The target was a lipocalin-like domain-containing protein from Chryseobacterium.

Target sequence: MKKLFLSFAVFSAIASCSNDNDHNEQRESIEGNWKVQKAEIFVQGTNKTTIFLPQGCEAENTLEFDGINQVAVNYELKNNVCSPKANSIQYNYDKSSRVIYYNTENGQYSYKITLLTKTDMVIENDKYGVDDNGNTKIFKRYYKKIK

Starting minibinder sequence: MSLKKLRITLEFNGDDGEYDRADFSELKGLLSDEDFSYLLDLLKDPEISPQEFLMYLADMIEKAFEDDDYTIVMRPRQDADGTIEIDIEIIEND

The two are predicted to dock like this:
Amino acid sequence: MKKLFLSFAVFSAIASCSNDNDHNEQRESIEGNWKVQKAEIFVQGTNKTTIFLPQGCEAENTLEFDGINQVAVNYELKNNVCSPKANSIQYNYDKSSRVIYYNTENGQYSYKITLLTKTDMVIENDKYGVDDNGNTKIFKRYYKKIK
Amino acid sequence: MSLKKLRITLEFNGDDGEYDRADFSELKGLLSDEDFSYLLDLLKDPEISPQEFLMYLADMIEKAFEDDDYTIVMRPRQDADGTIEIDIEIIEND
């Protein structure tokens, strides 16, 4: 197992970049720098939730969108200092569908923005899988804007 | 109310990305032998990140409680010596 943390690790597949109904309340830009708050796996139609709370250095992880590149800065403890490691990928954000697209060597993938305010952002992956009863599992990443 | 609290410890050998030791003893009896063996395989896979490991672990714990409504809280932490400790709390939903 690699020691690197991949806070935006590619979960499969591209395919259903379906456009949701437009909600005018969600017209804010994703551009800016965002600090991780938590991640969750939620099972639709149930009360089941798994919450991942970053601790120590990982609580300082950030995700920045500059209009062209998403830069993830992940921190790990080295010699008692939180040491940053940055990873960059080009993105395209479609405001109308609220979908972030990434193009990689292995194809295009995407995540949906389900909450976007001046201060808060939720990025969702609804292709995480299903439980044994066929309920959809949704992986949610919660961010708070720094700047 | 909290039903169960668990700690899992992972030690990595320097920065080369290979685990040195894992302590899963508190998972004994919670996971099937098959799931326990799969977690060990994930530790040996160089393409699996610690975050991906946590996600697989969460899925396995969720299956162990499939007939009840629970919230699983995971607090992964890297200690100064490079050890990763994962505090897991299973809370019954009302």

All structures and binding effects described here were predicted by computation, not measured.

Round 1 changed the binder by E52R/D69S/V73A. Glu52 had no steady contact, Asp69 hydrogen-bonded to target Asn47, and Val73 packed against target Ile51 and Leu53. The variant was a poorer predicted binder. Ser69 lost the hydrogen bond and Ala73 only grazed Ile51, so reduced polar and hydrophobic contact may both have contributed.

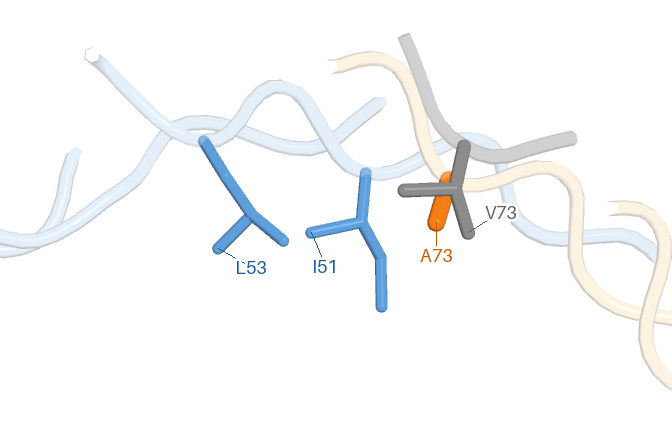
V73A near target Ile51 and Leu53, with the old side chain gray, the new one orange and target residues blue. The close-ups each come from a single predicted structure, whose polar contacts are dashed; the description keeps to bonds found in a majority of the models.

Round 2 tried Q51R/A58R in the binder's second helix, where Gln51 brushed target Ser7 and Phe139 and Ala58 rested on target Thr50. It underperformed badly in silico, yielding no reliable pose. Long, charged arginines may have fitted this largely nonpolar face poorly.

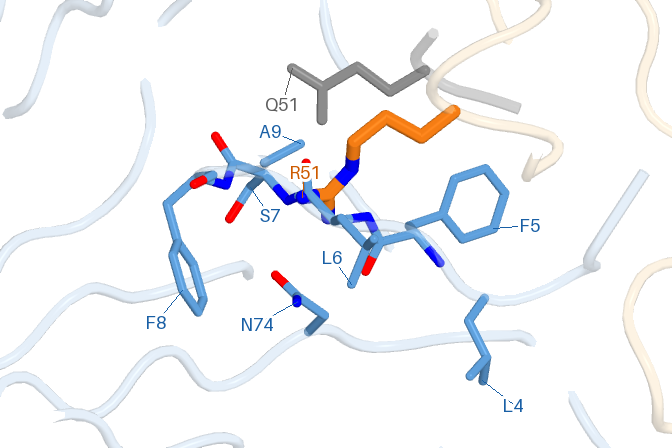
Q51R, overlaid on the earlier pose, beside target Leu4 to Ala9.

Round 3 introduced F65Q/T71L/R75W. Phe65 grazed target Lys48, while in the binder's third strand Thr71 met target Ile51 and Arg75 met target Leu53 and Gln55. The changes were predicted to weaken binding greatly. No dependable complex emerged, leaving the cause unresolved.

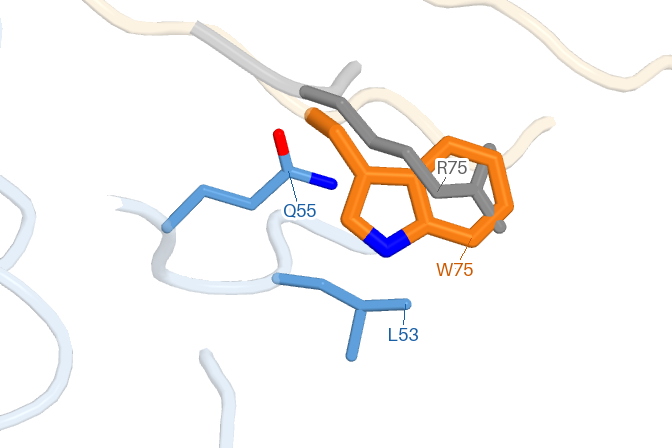
R75W with target Leu53 and Gln55.

In round 4, L42M/L43I/I48V altered residues near target Met1, with which Leu43 shared a backbone hydrogen bond. Predicted binding was essentially unchanged. That bond disappeared, but binder Tyr19 picked up target Met1 and Lys2, perhaps compensating. The changes were not kept.

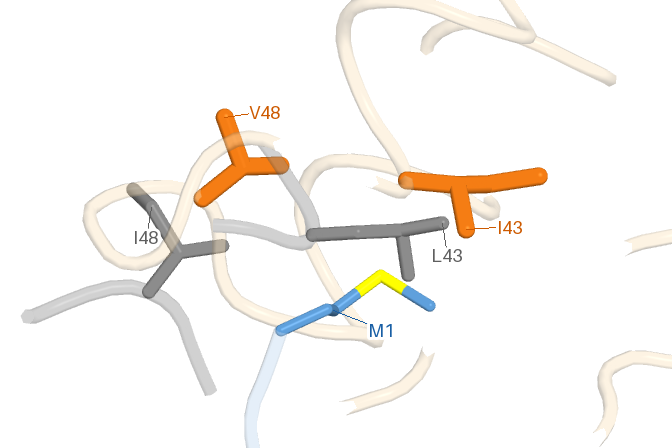
L43I and I48V near target Met1.

Round 5 combined G17H/A80E. Gly17 lightly touched the target's N-terminus, and loop residue Ala80 grazed target Leu77 and Asn80. The pair underperformed in silico. Glu80 hydrogen-bonded to the backbone of target Asn79 and Asn80, but the pose shifted and contacts with target Met1 were lost, possibly outweighing that gain.

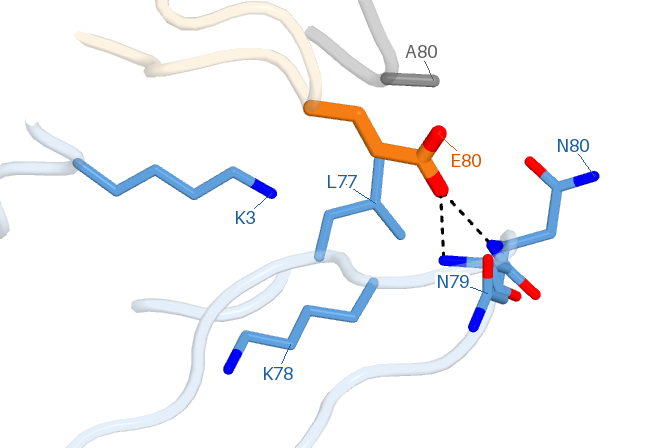
A80E near target Lys3 and Leu77 to Asn80, with the old binder overlaid on the new pose.

Round 6 tested M55L/A80E, pairing the same loop change with replacement of helical Met55, which lay against target Tyr128 and Phe139. This was a better predicted binder and became the working design. Leu55 packed on target Phe52 and Tyr128, while Glu80 again bound the backbone of target Asn79 and Asn80. The contrast with round 5 suggested that the accompanying change mattered, though neither was tested alone.

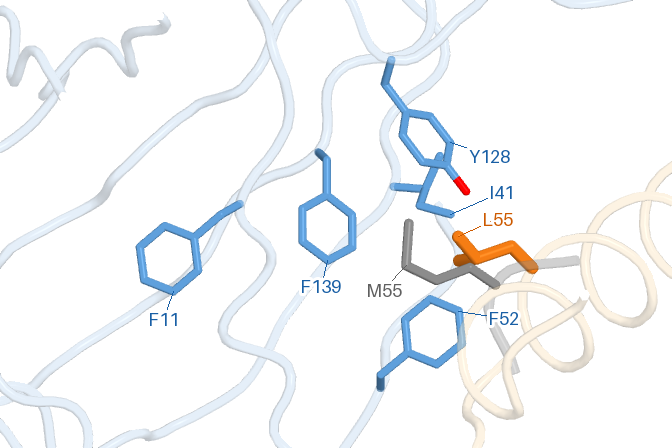
M55L among target Ile41, Phe52, Tyr128 and Phe139.

Round 7 made D15K/E52Q/D59E. Asp15 and Glu52 lacked steady contacts, whereas Asp59 formed a salt bridge with target Lys137. The variant outperformed the working design in silico and replaced it. Glu59 barely reached Lys137, but binder Glu62 and Glu66 gained hydrogen bonds to target Thr50 and Lys48, respectively. The benefit may have been indirect, since the new side chains' own contacts did not explain it.

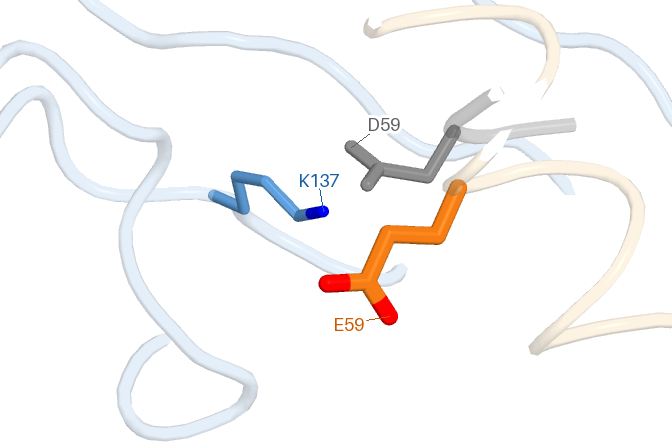
D59E beside target Lys137.

Round 8 introduced D45Y/V73W/Q78W. Asp45 shared a backbone hydrogen bond with target Met1, Val73 packed on target Leu53, and Gln78 skimmed target Lys3 to Leu6. Binding was predicted to weaken sharply, and the binder could not be placed reliably. The added aromatic bulk may have crowded the interface.

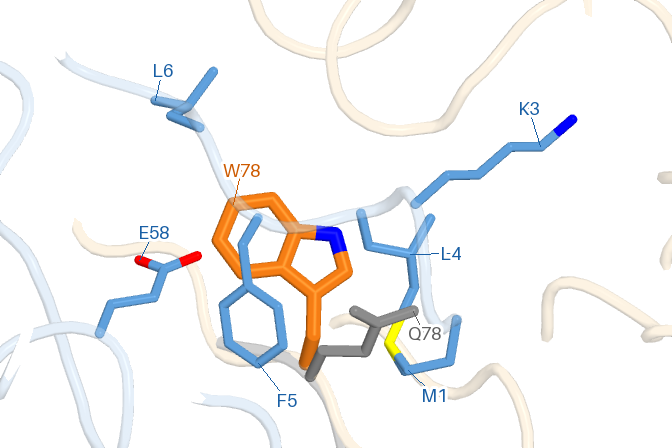
Q78W near target Met1 and Lys3 to Leu6.

Round 9 applied L43M/Y70Q/R75S. Leu43 bonded to the backbone of target Met1, Tyr70 paired with the backbone of target Asn47 and Thr49 while packing on Lys48, and Arg75 covered target Leu53 and Gln55. The result was a much poorer predicted binder. Met43 disengaged, Gln70 lost its backbone bonds, and Ser75 kept only Gln55, suggesting that the binder's third strand had loosened at both ends.

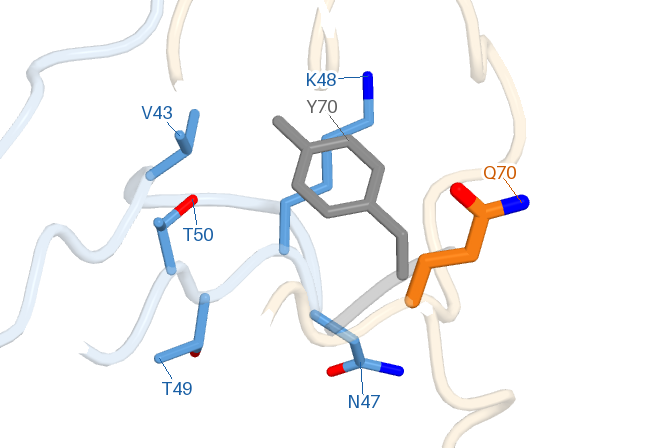
Y70Q with target Asn47 to Thr50.

In round 10, P46G/P50F replaced Pro46, which grazed target Met1 and Lys2, and Pro50, which packed on target Met1 and Leu4. These changes were predicted to weaken binding. Neither new residue held a contact, and the pose moved. The rigid prolines may have shaped the surface that received the target's N-terminus.

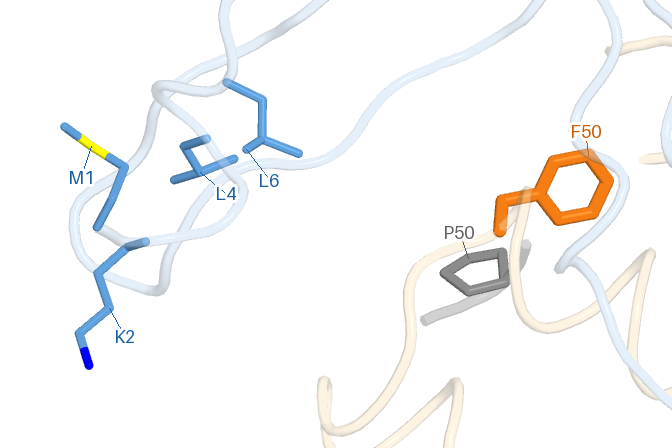
P50F near target Met1, Lys2, Leu4 and Leu6.

Round 11 tested K44L/Y70Q/E80N. Lys44 brushed target Met1, Tyr70 lay along target Asn47 to Thr49, and Glu80 packed on target Leu77 while bonding to the Asn79 and Asn80 backbone. The variant fell far short in silico. Leu44 made no steady contact, Gln70 retained only its backbone link to Thr49, and binder Asn80 bonded only to target Asn80. Lost packing at both sites plausibly contributed.

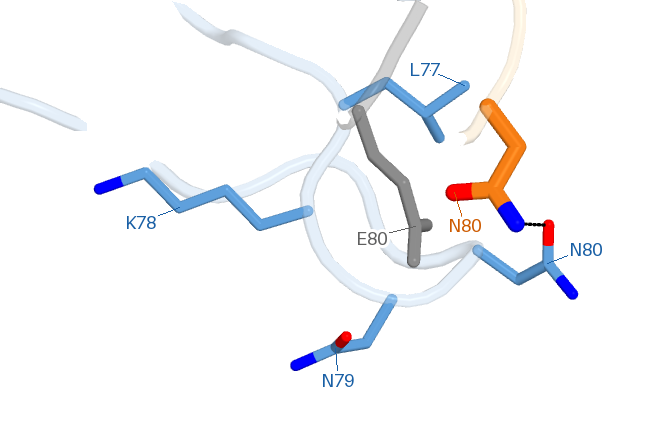
E80N beside target Leu77 to Asn80.

Round 12 made E62R/R75N/E80D. Glu62 hydrogen-bonded to target Thr50 and formed a salt bridge with target Lys137, Arg75 covered target Leu53 and Gln55, and Glu80 held the target's Asn79 loop. A far poorer predicted binder resulted, with no trustworthy pose. Charge reversal near Lys137 and the shorter side chains were all possible causes.

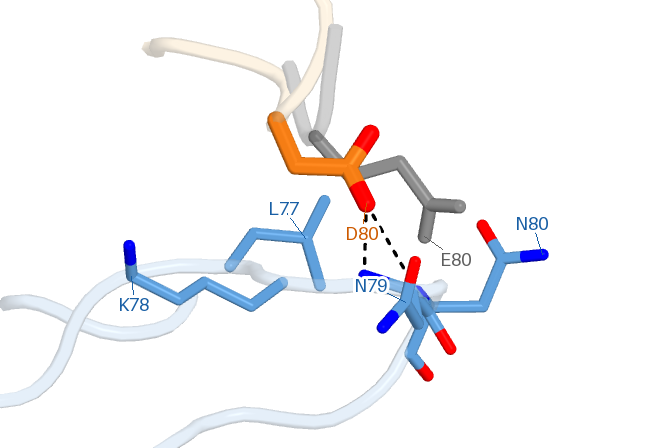
E80D beside target Leu77 to Asn80.

Round 13 tried I48V/A58F/E80G. Ile48 grazed the target's N-terminus, Ala58 touched target Phe52, and Glu80 bonded to the target's Asn79 loop. Predicted binding weakened greatly. Val48 lost contact, and Gly80 could not supply the side-chain hydrogen bonds. Phe58 still met Phe52 but binder Leu54 no longer did, perhaps through crowding.

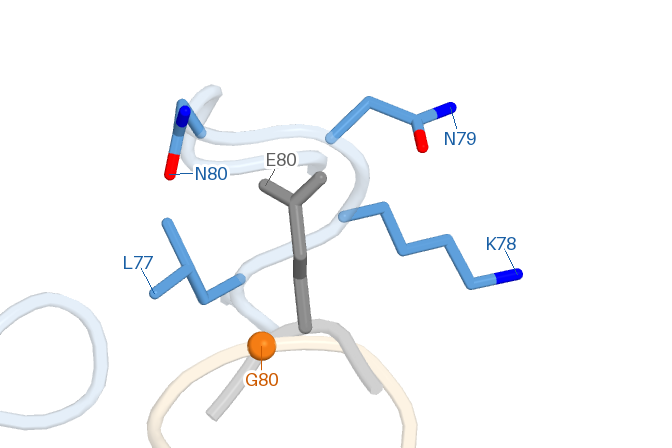
E80G beside target Leu77 to Asn80.

Round 14 combined Q51L/R75S. Gln51 hydrogen-bonded to the backbone of target Ser7, and Arg75 spanned target Leu53 and Gln55. The variant markedly underperformed in silico. Leu51 packed instead on target Tyr128 and Phe139, Ser75 again missed Leu53, and binder Glu62 lost its salt bridge. The new hydrophobic contacts apparently did not offset these losses.

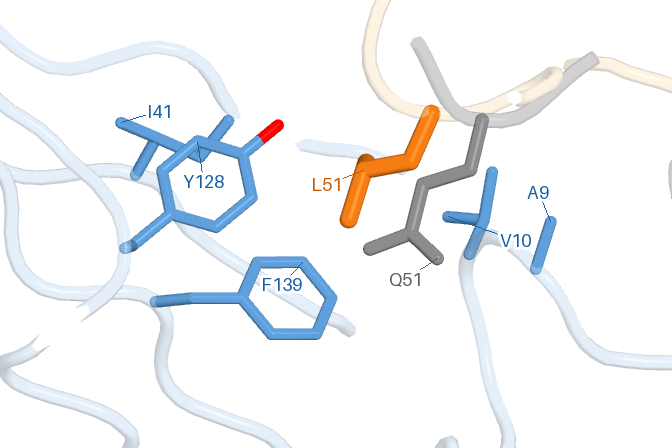
Q51L near target Ala9, Val10, Tyr128 and Phe139, with the old binder overlaid on the new pose.

Round 15 introduced P50F/Y70F/E80A at residues contacting, respectively, target Met1 and Leu4, Asn47 to Thr49, and the Asn79 loop. This design was a much poorer predicted binder. Phe50 met target Leu4 and Leu6, Phe70 lost the backbone bond to Asn47, and Ala80 made only glancing contact. The missing hydrogen bonds offered a likely explanation.

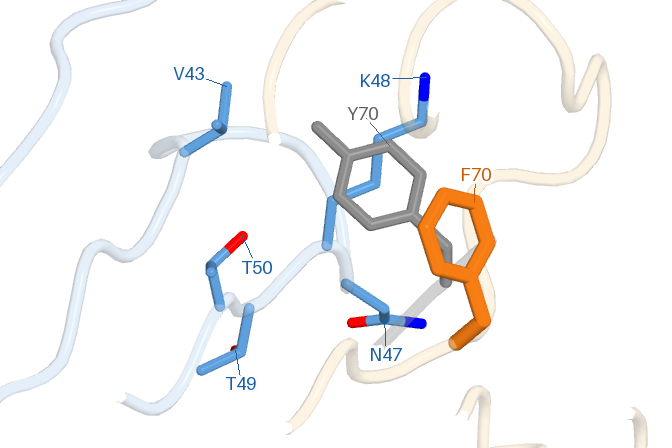
Y70F with target Asn47 to Thr50.

In round 16, D45F/Q51L/Y70Q replaced residues hydrogen-bonded to the target backbone at Met1, at Ser7, and at Asn47 and Thr49, respectively. They were predicted to weaken binding severely. No credible pose remained to show why, although Q51L and Y70Q had each accompanied earlier losses.

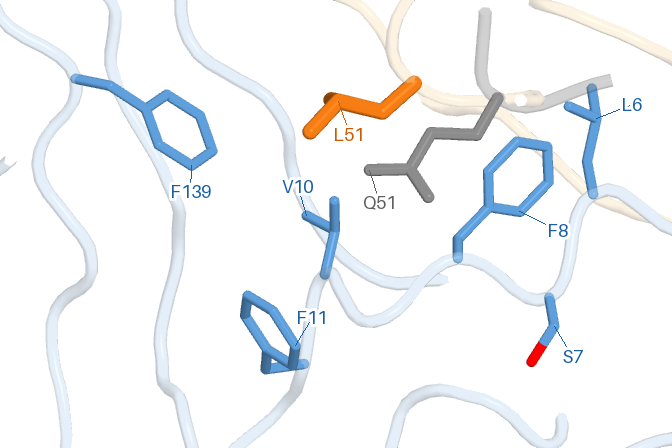
Q51L near target Leu6 to Phe8, Val10 and Phe11.

Round 17 tested L54W/E62Y. Leu54 nestled against target Leu6, Phe8 and Phe52, and Glu62 engaged target Thr50 and Lys137. In silico, the pair performed far worse than the working design. Trp54 contacted target Phe5 and Phe52, while Tyr62 reached target Lys48 and the Thr49 backbone but could not form the salt bridge. Lost charge pairing or excess bulk may have been responsible.

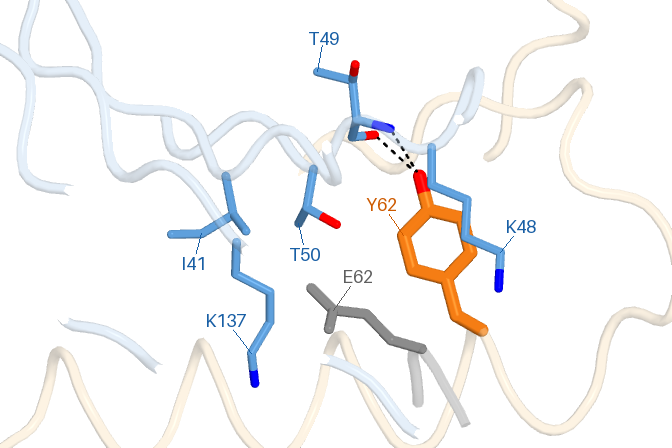
E62Y near target Lys48 to Thr50 and Lys137.

Round 18 applied Q51E/D68Y/R77Q. Gln51 bonded to the backbone of target Ser7, Asp68 grazed target Lys48, and Arg77 packed on target Gln55. The changes were predicted to strengthen binding and were kept. Glu51 now lay against target Leu6 and Val10, whereas Tyr68 and Gln77 touched the same residues as their predecessors. These contacts did not clearly explain the gain.

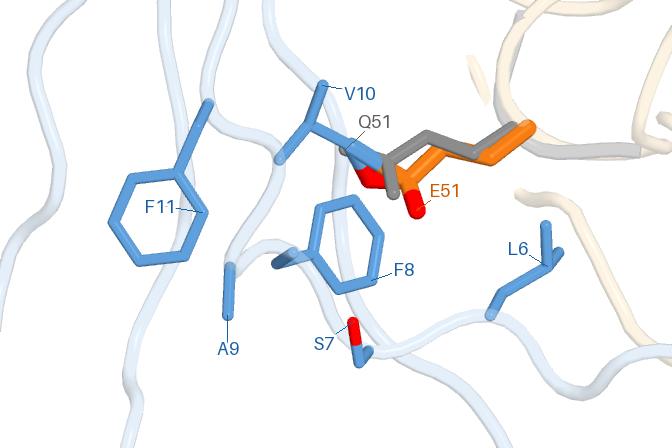
Q51E beside target Leu6 to Phe11.

This design, carrying D15K/Q51E/E52Q/M55L/D59E/D68Y/R77Q/A80E, was the best overall. It was a far better predicted binder than the start, with a confidently modelled interface.

Final sequence: MSLKKLRITLEFNGKDGEYDRADFSELKGLLSDEDFSYLLDLLKDPEISPEQFLLYLAEMIEKAFEDYDYTIVMRPQQDEDGTIEIDIEIIEND

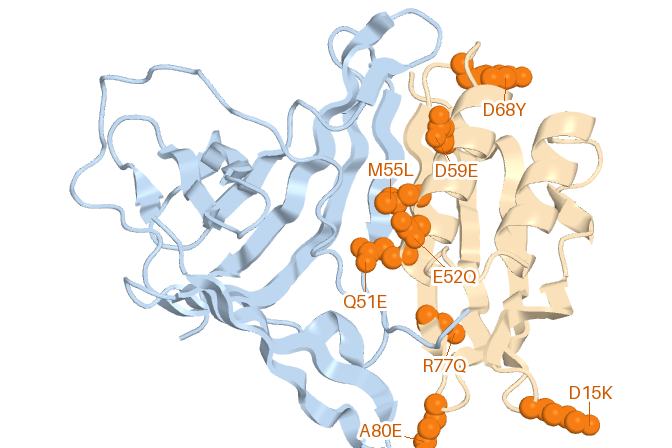
The final complex, with the target pale blue, the binder pale orange and side chains differing from the start as orange spheres.

Although no change was tested alone, the predictions favored a binder strand paired with the target backbone from Asn47 to Leu53, through Tyr70, Ile72 and Met74, with Val73 and the long Arg75 covering target Leu53. They also favored compact nonpolar helix residues (Leu54, Leu55 and Ala58) around target Phe52, and Phe12, Tyr19 and Pro50 against the target's N-terminus. Glutamate suited position 62, where it reached target Thr50 and Lys137, and position 80, where it bonded to the backbone of target Asn79 and Asn80. Position 51 accommodated glutamine or glutamate.

The predictions disfavored combinations that put aromatics or arginine at binder positions 50, 54, 58, 62 or 73, put leucine or arginine at 51, replaced Tyr70 or Arg75, or shortened Glu80.